User: The target is a glutaredoxin domain-containing protein: MIEVFTSKYCAPCKILKKFLSELNIKYIEVNIDSPDGMERFMKLKTNAIPVMRFRNGKLFIGCPRKKEELIKVLRENGEKVSL

The starting binder is a nanobody: EVQLVESGGGQVETGGSLRLSCQASGSTSLINNMAWFRQRPGKEREFVATIRLADGSTTYGSSVKGRFTISRDNAKSTVYLQMNSLKPEDTAVYYCYALASFRVSWGQGTQVTVSS

Backbone model:
Amino acid sequence: MIEVFTSKYCAPCKILKKFLSELNIKYIEVNIDSPDGMERFMKLKTNAIPVMRFRNGKLFIGCPRKKEELIKVLRENGEKVSL
Amino acid sequence: EVQLVESGGGQVETGGSLRLSCQASGSTSLINNMAWFRQRPGKEREFVATIRLADGSTTYGSSVKGRFTISRDNAKSTVYLQMNSLKPEDTAVYYCYALASFRVSWGQGTQVTVSS
């Protein structure tokens, strides 16, 4: 499953989760406000959120501006998107 | 961008107290929450406490709950960690953390050493 690194204080994180939900994409939310989530986030060596980690291990940092861009990003990183 | 500077570390006997400070500078109006993490010898960095700057709500790691208190002074852009009933296992480098909008910032850390 895609891992999505988020914080409850992060507005772009909410937008990304909304896009993923509307596209019926299954993902694991890794909340960096928790100790375990922060531990995992620190291993990514980035200071920005949200972050998607795809099944192939690649990262996408930030939130795409619209759903159509998210679809492109998912497909470019080996994830299936059923329209 | 946000810079963080920790202070107040040092050596203390078991059962003693210390108060850490973390002063933020730069784009401090963007900070949503601040926190303390620590790295004990031979361990990974672990969560200690967090405070939301807007409403002062707090969360603590289980190993420090009841002994440590995080607090804030928004006028000084500073958070504090009051550490009471210190134990040798509290020996660590303590790091300040801030989430400003979508960016995470870390301080360089301050050493706390608790002797028997």

How does it sit on the target?

Model: It has no reliably predicted placement. All structures and outcomes here are computed, and none is measured in an assay. Residues are numbered sequentially along each chain, without an antibody numbering scheme.

User: The binder substitution F102->Y, in CDR3, would impair recognition. True?

Model: Not true; predicted recognition stays steady. Tyrosine adds a hydroxyl to the ring, but neither version settles into a clear pose, so there are no contacts to compare. F102 stays.

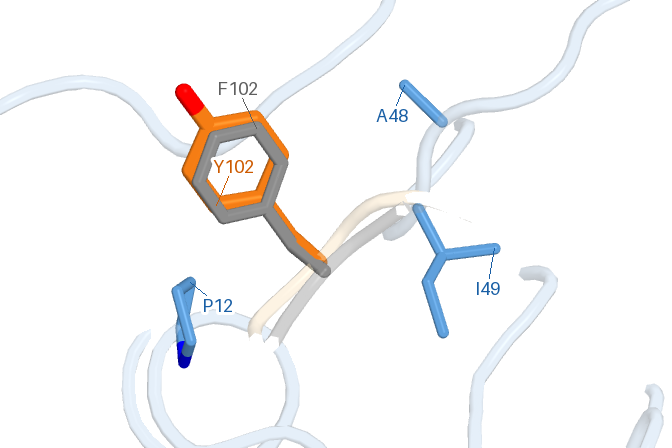
F102->Y near target P12, A48 and I49, with the old side chain gray, the new one orange and target residues blue. In every panel, a dashed line is a polar contact in that particular model; the text goes by what most predictions agree on, which may be fewer bonds.

User: Is F102->S an upgrade for binding?

Model: Yes, it's a predicted upgrade. A defined pose appears, with a backbone-to-backbone hydrogen bond between S102 and target I49. Removing the aromatic ring may let the main chains approach each other. This variant becomes the working design, the baseline for comparison.

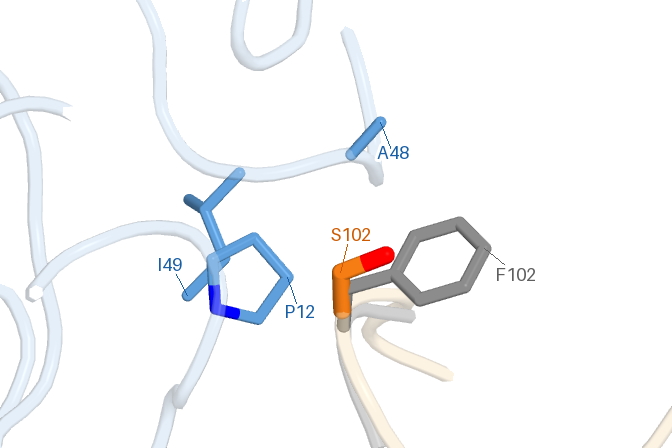
F102->S near target P12, A48 and I49.

User: Is the Y97->R variant, in CDR3, a stronger binder?

Model: No, it's predicted to be weaker. Y97 rests against target M38, whereas with arginine the placement becomes uncertain. A charged group probably suits the nonpolar methionine less than a ring does. Y97 stays.

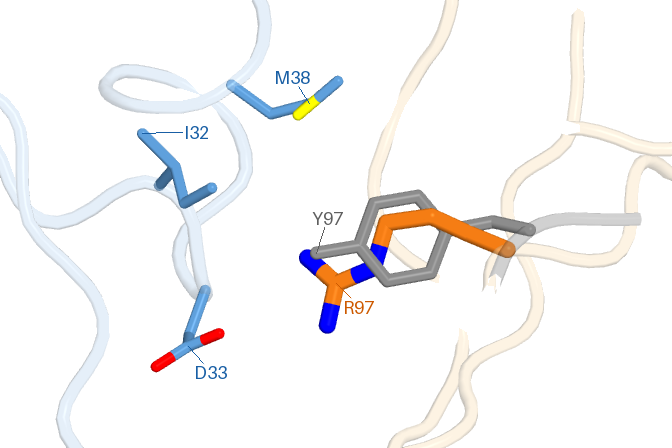
Y97->R near target I32, D33 and M38.

User: Is S101->G, in CDR3, expected to enhance or reduce affinity?

Model: It's expected to do neither. Both residues only graze target Y9 and C10, suggesting that the serine hydroxyl contributes little. The working design keeps S101.

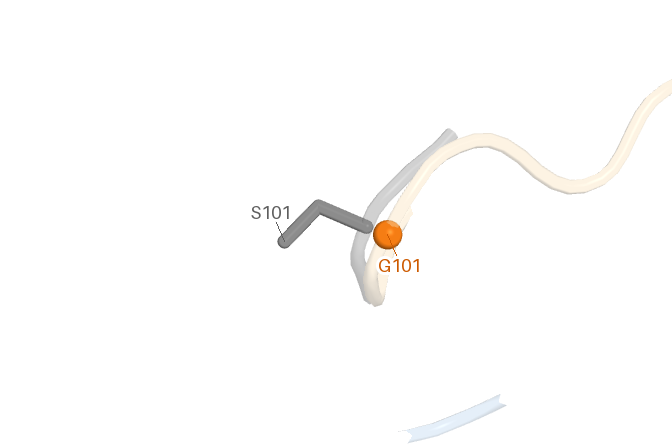
S101->G, with no target residue close enough to draw.

User: Does T50->G, in CDR2, compromise recognition?

Model: Yes, predicted recognition is compromised, so T50 stays. Threonine has no consistent target contact here, yet glycine leaves the pose unresolved. The contacts don't explain this, though glycine might loosen the supporting strand.

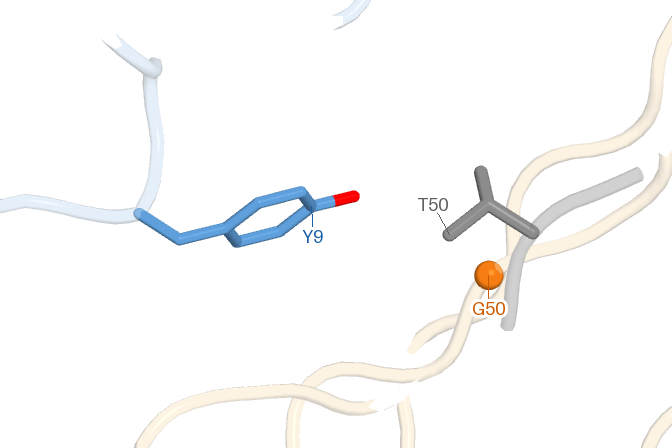
T50->G near target Y9.

User: Is R52->P, in CDR2, an upgrade over the working design?

Model: No, it's predicted to be a sideways move. Proline lies against target Y9 as arginine does, so that contact seems not to need a positive charge. R52 stays.

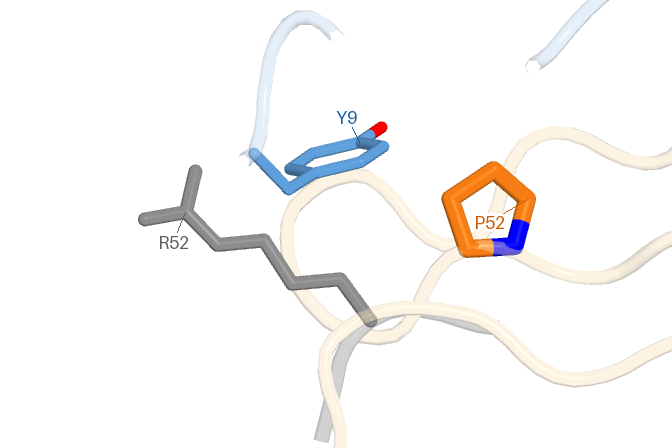
R52->P near target Y9.

User: Is the N33->I variant, in CDR1, a stronger binder?

Model: Yes, it's predicted to be far stronger. Asparagine contacts target Y9, while isoleucine reaches both Y9 and D33 of the target. The framework also engages: binder F37 meets target M42, and binder F47 meets target M38 and forms a backbone hydrogen bond to target E39.

In exchange, binder N32 loses its hydrogen bond to the backbone of target Y9, binder L99 leaves that tyrosine, and binder W106 leaves target M38. The branched, nonpolar side chain may favor a better seating of the whole nanobody. N33->I joins F102->S in the working design.

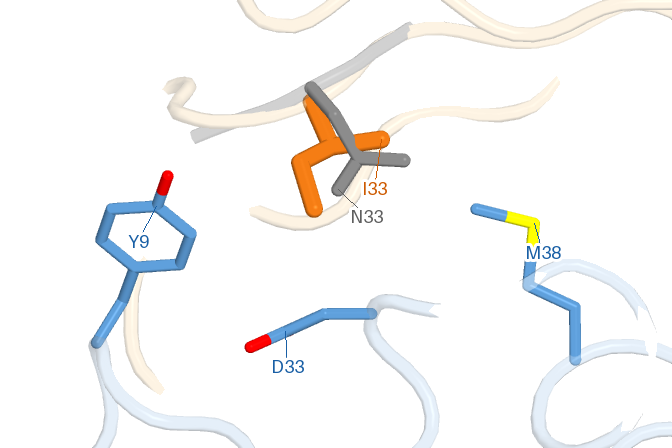
N33->I near target Y9, D33 and M38, with the old binder laid onto the new pose.

User: V104->Q, in CDR3, would impair recognition. True?

Model: True, predicted recognition is severely impaired. V104 nestles against target F41 and N47 and hydrogen-bonds to the latter, backbone to backbone. With glutamine, no dependable pose remains, perhaps because it is too long and polar for that spot. V104 stays.

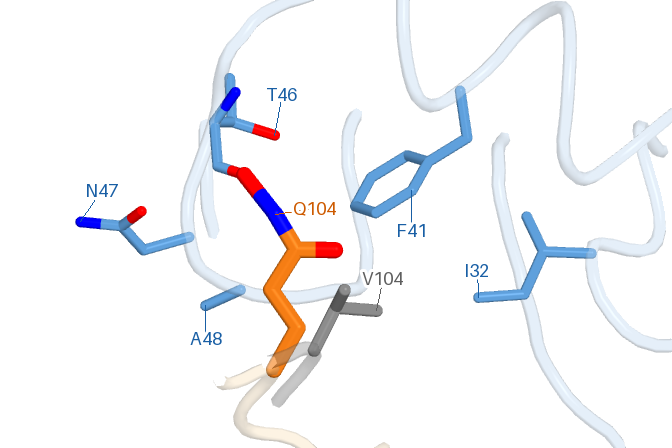
V104->Q near target I32, F41, T46, N47 and A48.

User: Is S101->W expected to enhance or reduce affinity?

Model: It's expected to reduce it sharply. Serine skims target Y9, C10 and I49, whereas tryptophan presses on target A11 and P12. Binder L99 gains target Y9 and C10, but binder I33, F37 and F47 lose target D33, M42 and M38, respectively. Binder E44 also nears the like-charged target E39. The bulky ring appears to shift the nanobody unfavorably, and S101 stays.

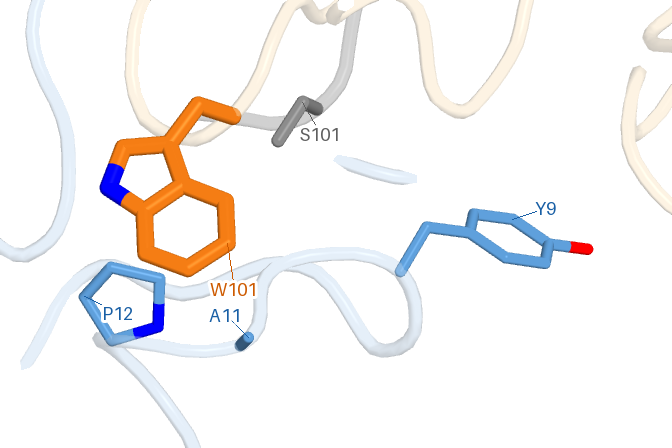
S101->W near target Y9, A11 and P12.

User: Does T59->A, in CDR2, compromise recognition?

Model: No, predicted recognition is essentially unaffected. Threonine sits against target P35, which the shorter alanine hardly reaches, so this contact looks dispensable. The working design keeps T59.

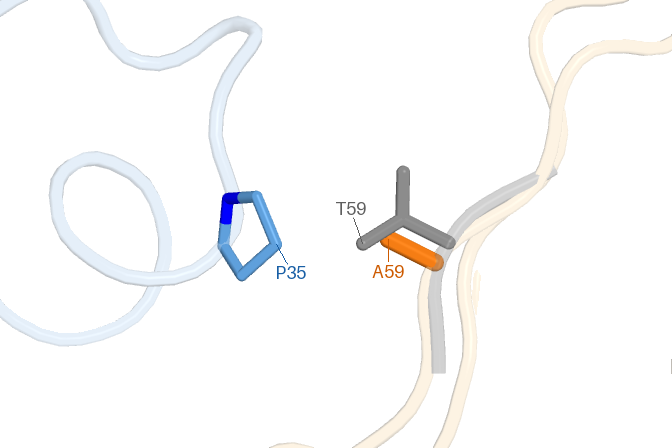
T59->A near target P35.

User: V104->L would impair recognition. True?

Model: True, and the predicted loss is large. Leucine keeps valine's contacts and backbone bond and adds target I32, A48 and I49. Binder L99 and S102 also gain target I49 and P12, respectively. However, binder I33 loses target D33, and binder F47 and T50 lose target M38. The longer side chain may win local packing at the expense of the wider fit. V104 stays.

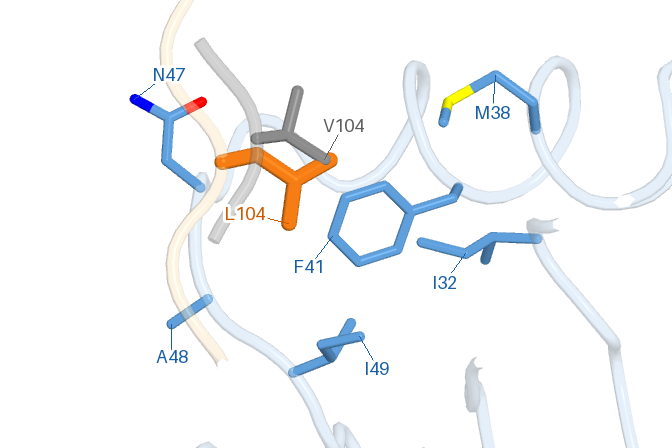
V104->L near target I32, M38, F41, N47, A48 and I49.

User: Is Y97->H an upgrade for binding?

Model: No, it's a steep predicted downgrade. Tyrosine's contact with target M38 gives way to an uncertain placement. Histidine is aromatic but smaller and more polar, so a ring alone seems insufficient. Y97 stays.

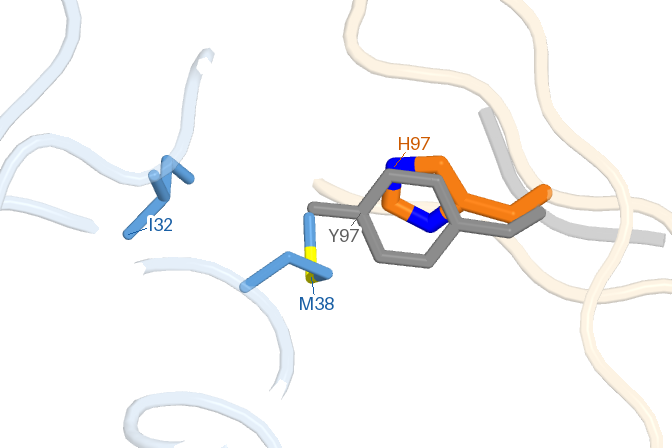
Y97->H near target I32 and M38.

User: Is the S102->G variant a stronger binder?

Model: No, it's predicted to be far weaker. Serine touches target I49 and bonds to its backbone, while glycine yields no clear pose. Glycine could in principle make the same bond, so added loop flexibility may be the cause. S102 stays.

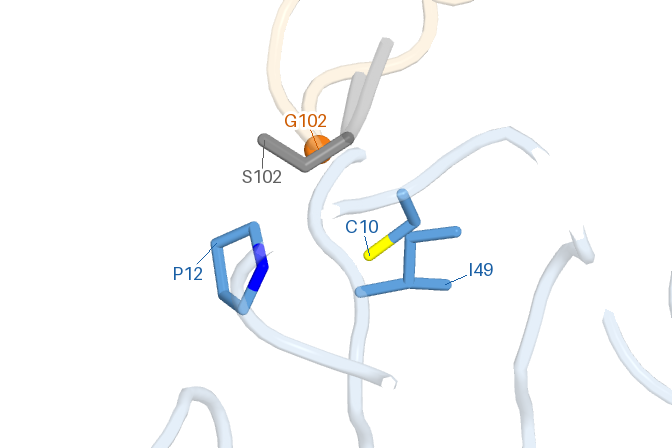
S102->G near target C10, P12 and I49.

User: Is S102->I expected to enhance or reduce affinity?

Model: It's expected to do neither. Isoleucine preserves the packing and backbone bond with target I49 and adds target C10 and P12, without clear benefit. The serine hydroxyl thus appears unnecessary, though the working design keeps S102.

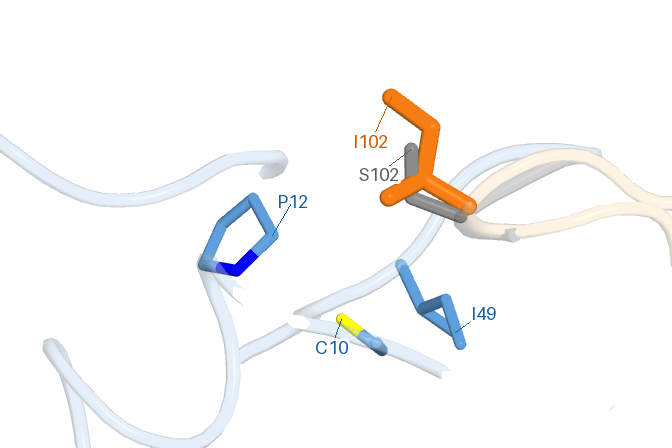
S102->I near target C10, P12 and I49.

User: Does Y97->E compromise recognition?

Model: Yes, predicted recognition suffers badly. Glutamate only brushes target M38, where tyrosine makes firm contact. Binder V104 picks up that methionine, but binder F47 and T50 lose it, and binder T59 loses target P35. A carboxylate probably suits this nonpolar patch poorly. Y97 stays.

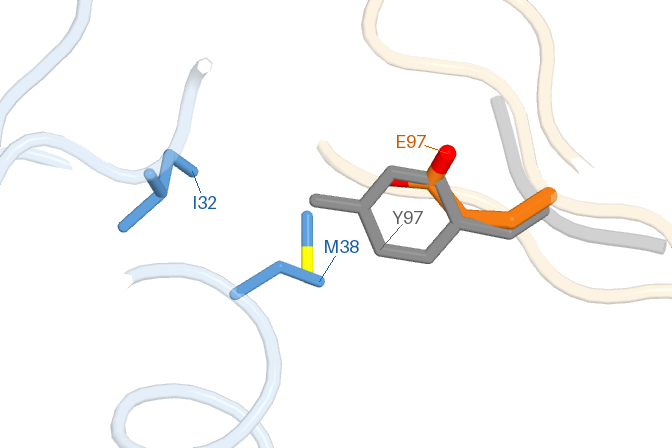
Y97->E near target I32 and M38.

User: I33->M would impair recognition. True?

Model: True, predicted recognition is greatly impaired. Methionine keeps target Y9 but loses target D33. Binder N32 and L99 regain their earlier interactions with target Y9, and L99 adds target I49. Meanwhile, binder F37 loses target M42, and binder F47 loses target M38 and its bond to target E39. This largely reverses the shift seen with N33->I, suggesting that isoleucine's shape matters beyond being nonpolar. I33 stays.

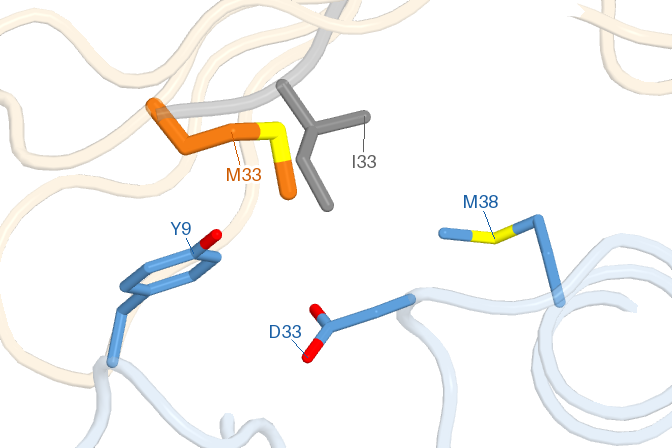
I33->M near target Y9, D33 and M38.

User: Which design is best overall?

Model: The N33->I/F102->S variant: EVQLVESGGGQVETGGSLRLSCQASGSTSLINIMAWFRQRPGKEREFVATIRLADGSTTYGSSVKGRFTISRDNAKSTVYLQMNSLKPEDTAVYYCYALASSRVSWGQGTQVTVSS

It is predicted to bind far better than the start, with a confidently modelled interface.

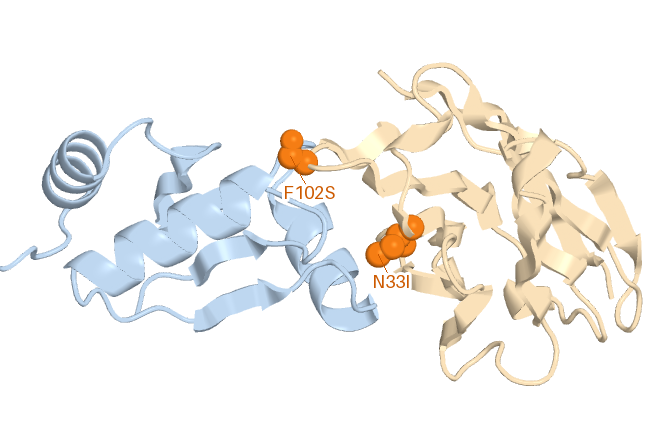
The final complex, with the target pale blue, the binder pale orange and the side chains from N33->I/F102->S as orange spheres.

User: What does this target want from a binder?

Model: The predictions favor CDR3 backbone bonds to a target loop, from binder position 102 to I49 and from 104 to N47. Serine or isoleucine suits 102, and valine suits 104, beside target F41. They also favor isoleucine at binder position 33, against target Y9 and D33, and aromatic cover for the target's helical M38 and M42 from binder F37, F47, Y97 and W106. Of those aromatics, only Y97 is probed by substitution.

Binder positions 52 and 59 tolerate proline and alanine, respectively, and 101 is best kept small. The predictions disfavor glycine at 50 or 102, aromatic rings at 102, tryptophan at 101, asparagine or methionine at 33, longer side chains at 104, and histidine or charged residues at 97. Added local contacts are not expected to help when they come at the cost of packing on the target's methionines.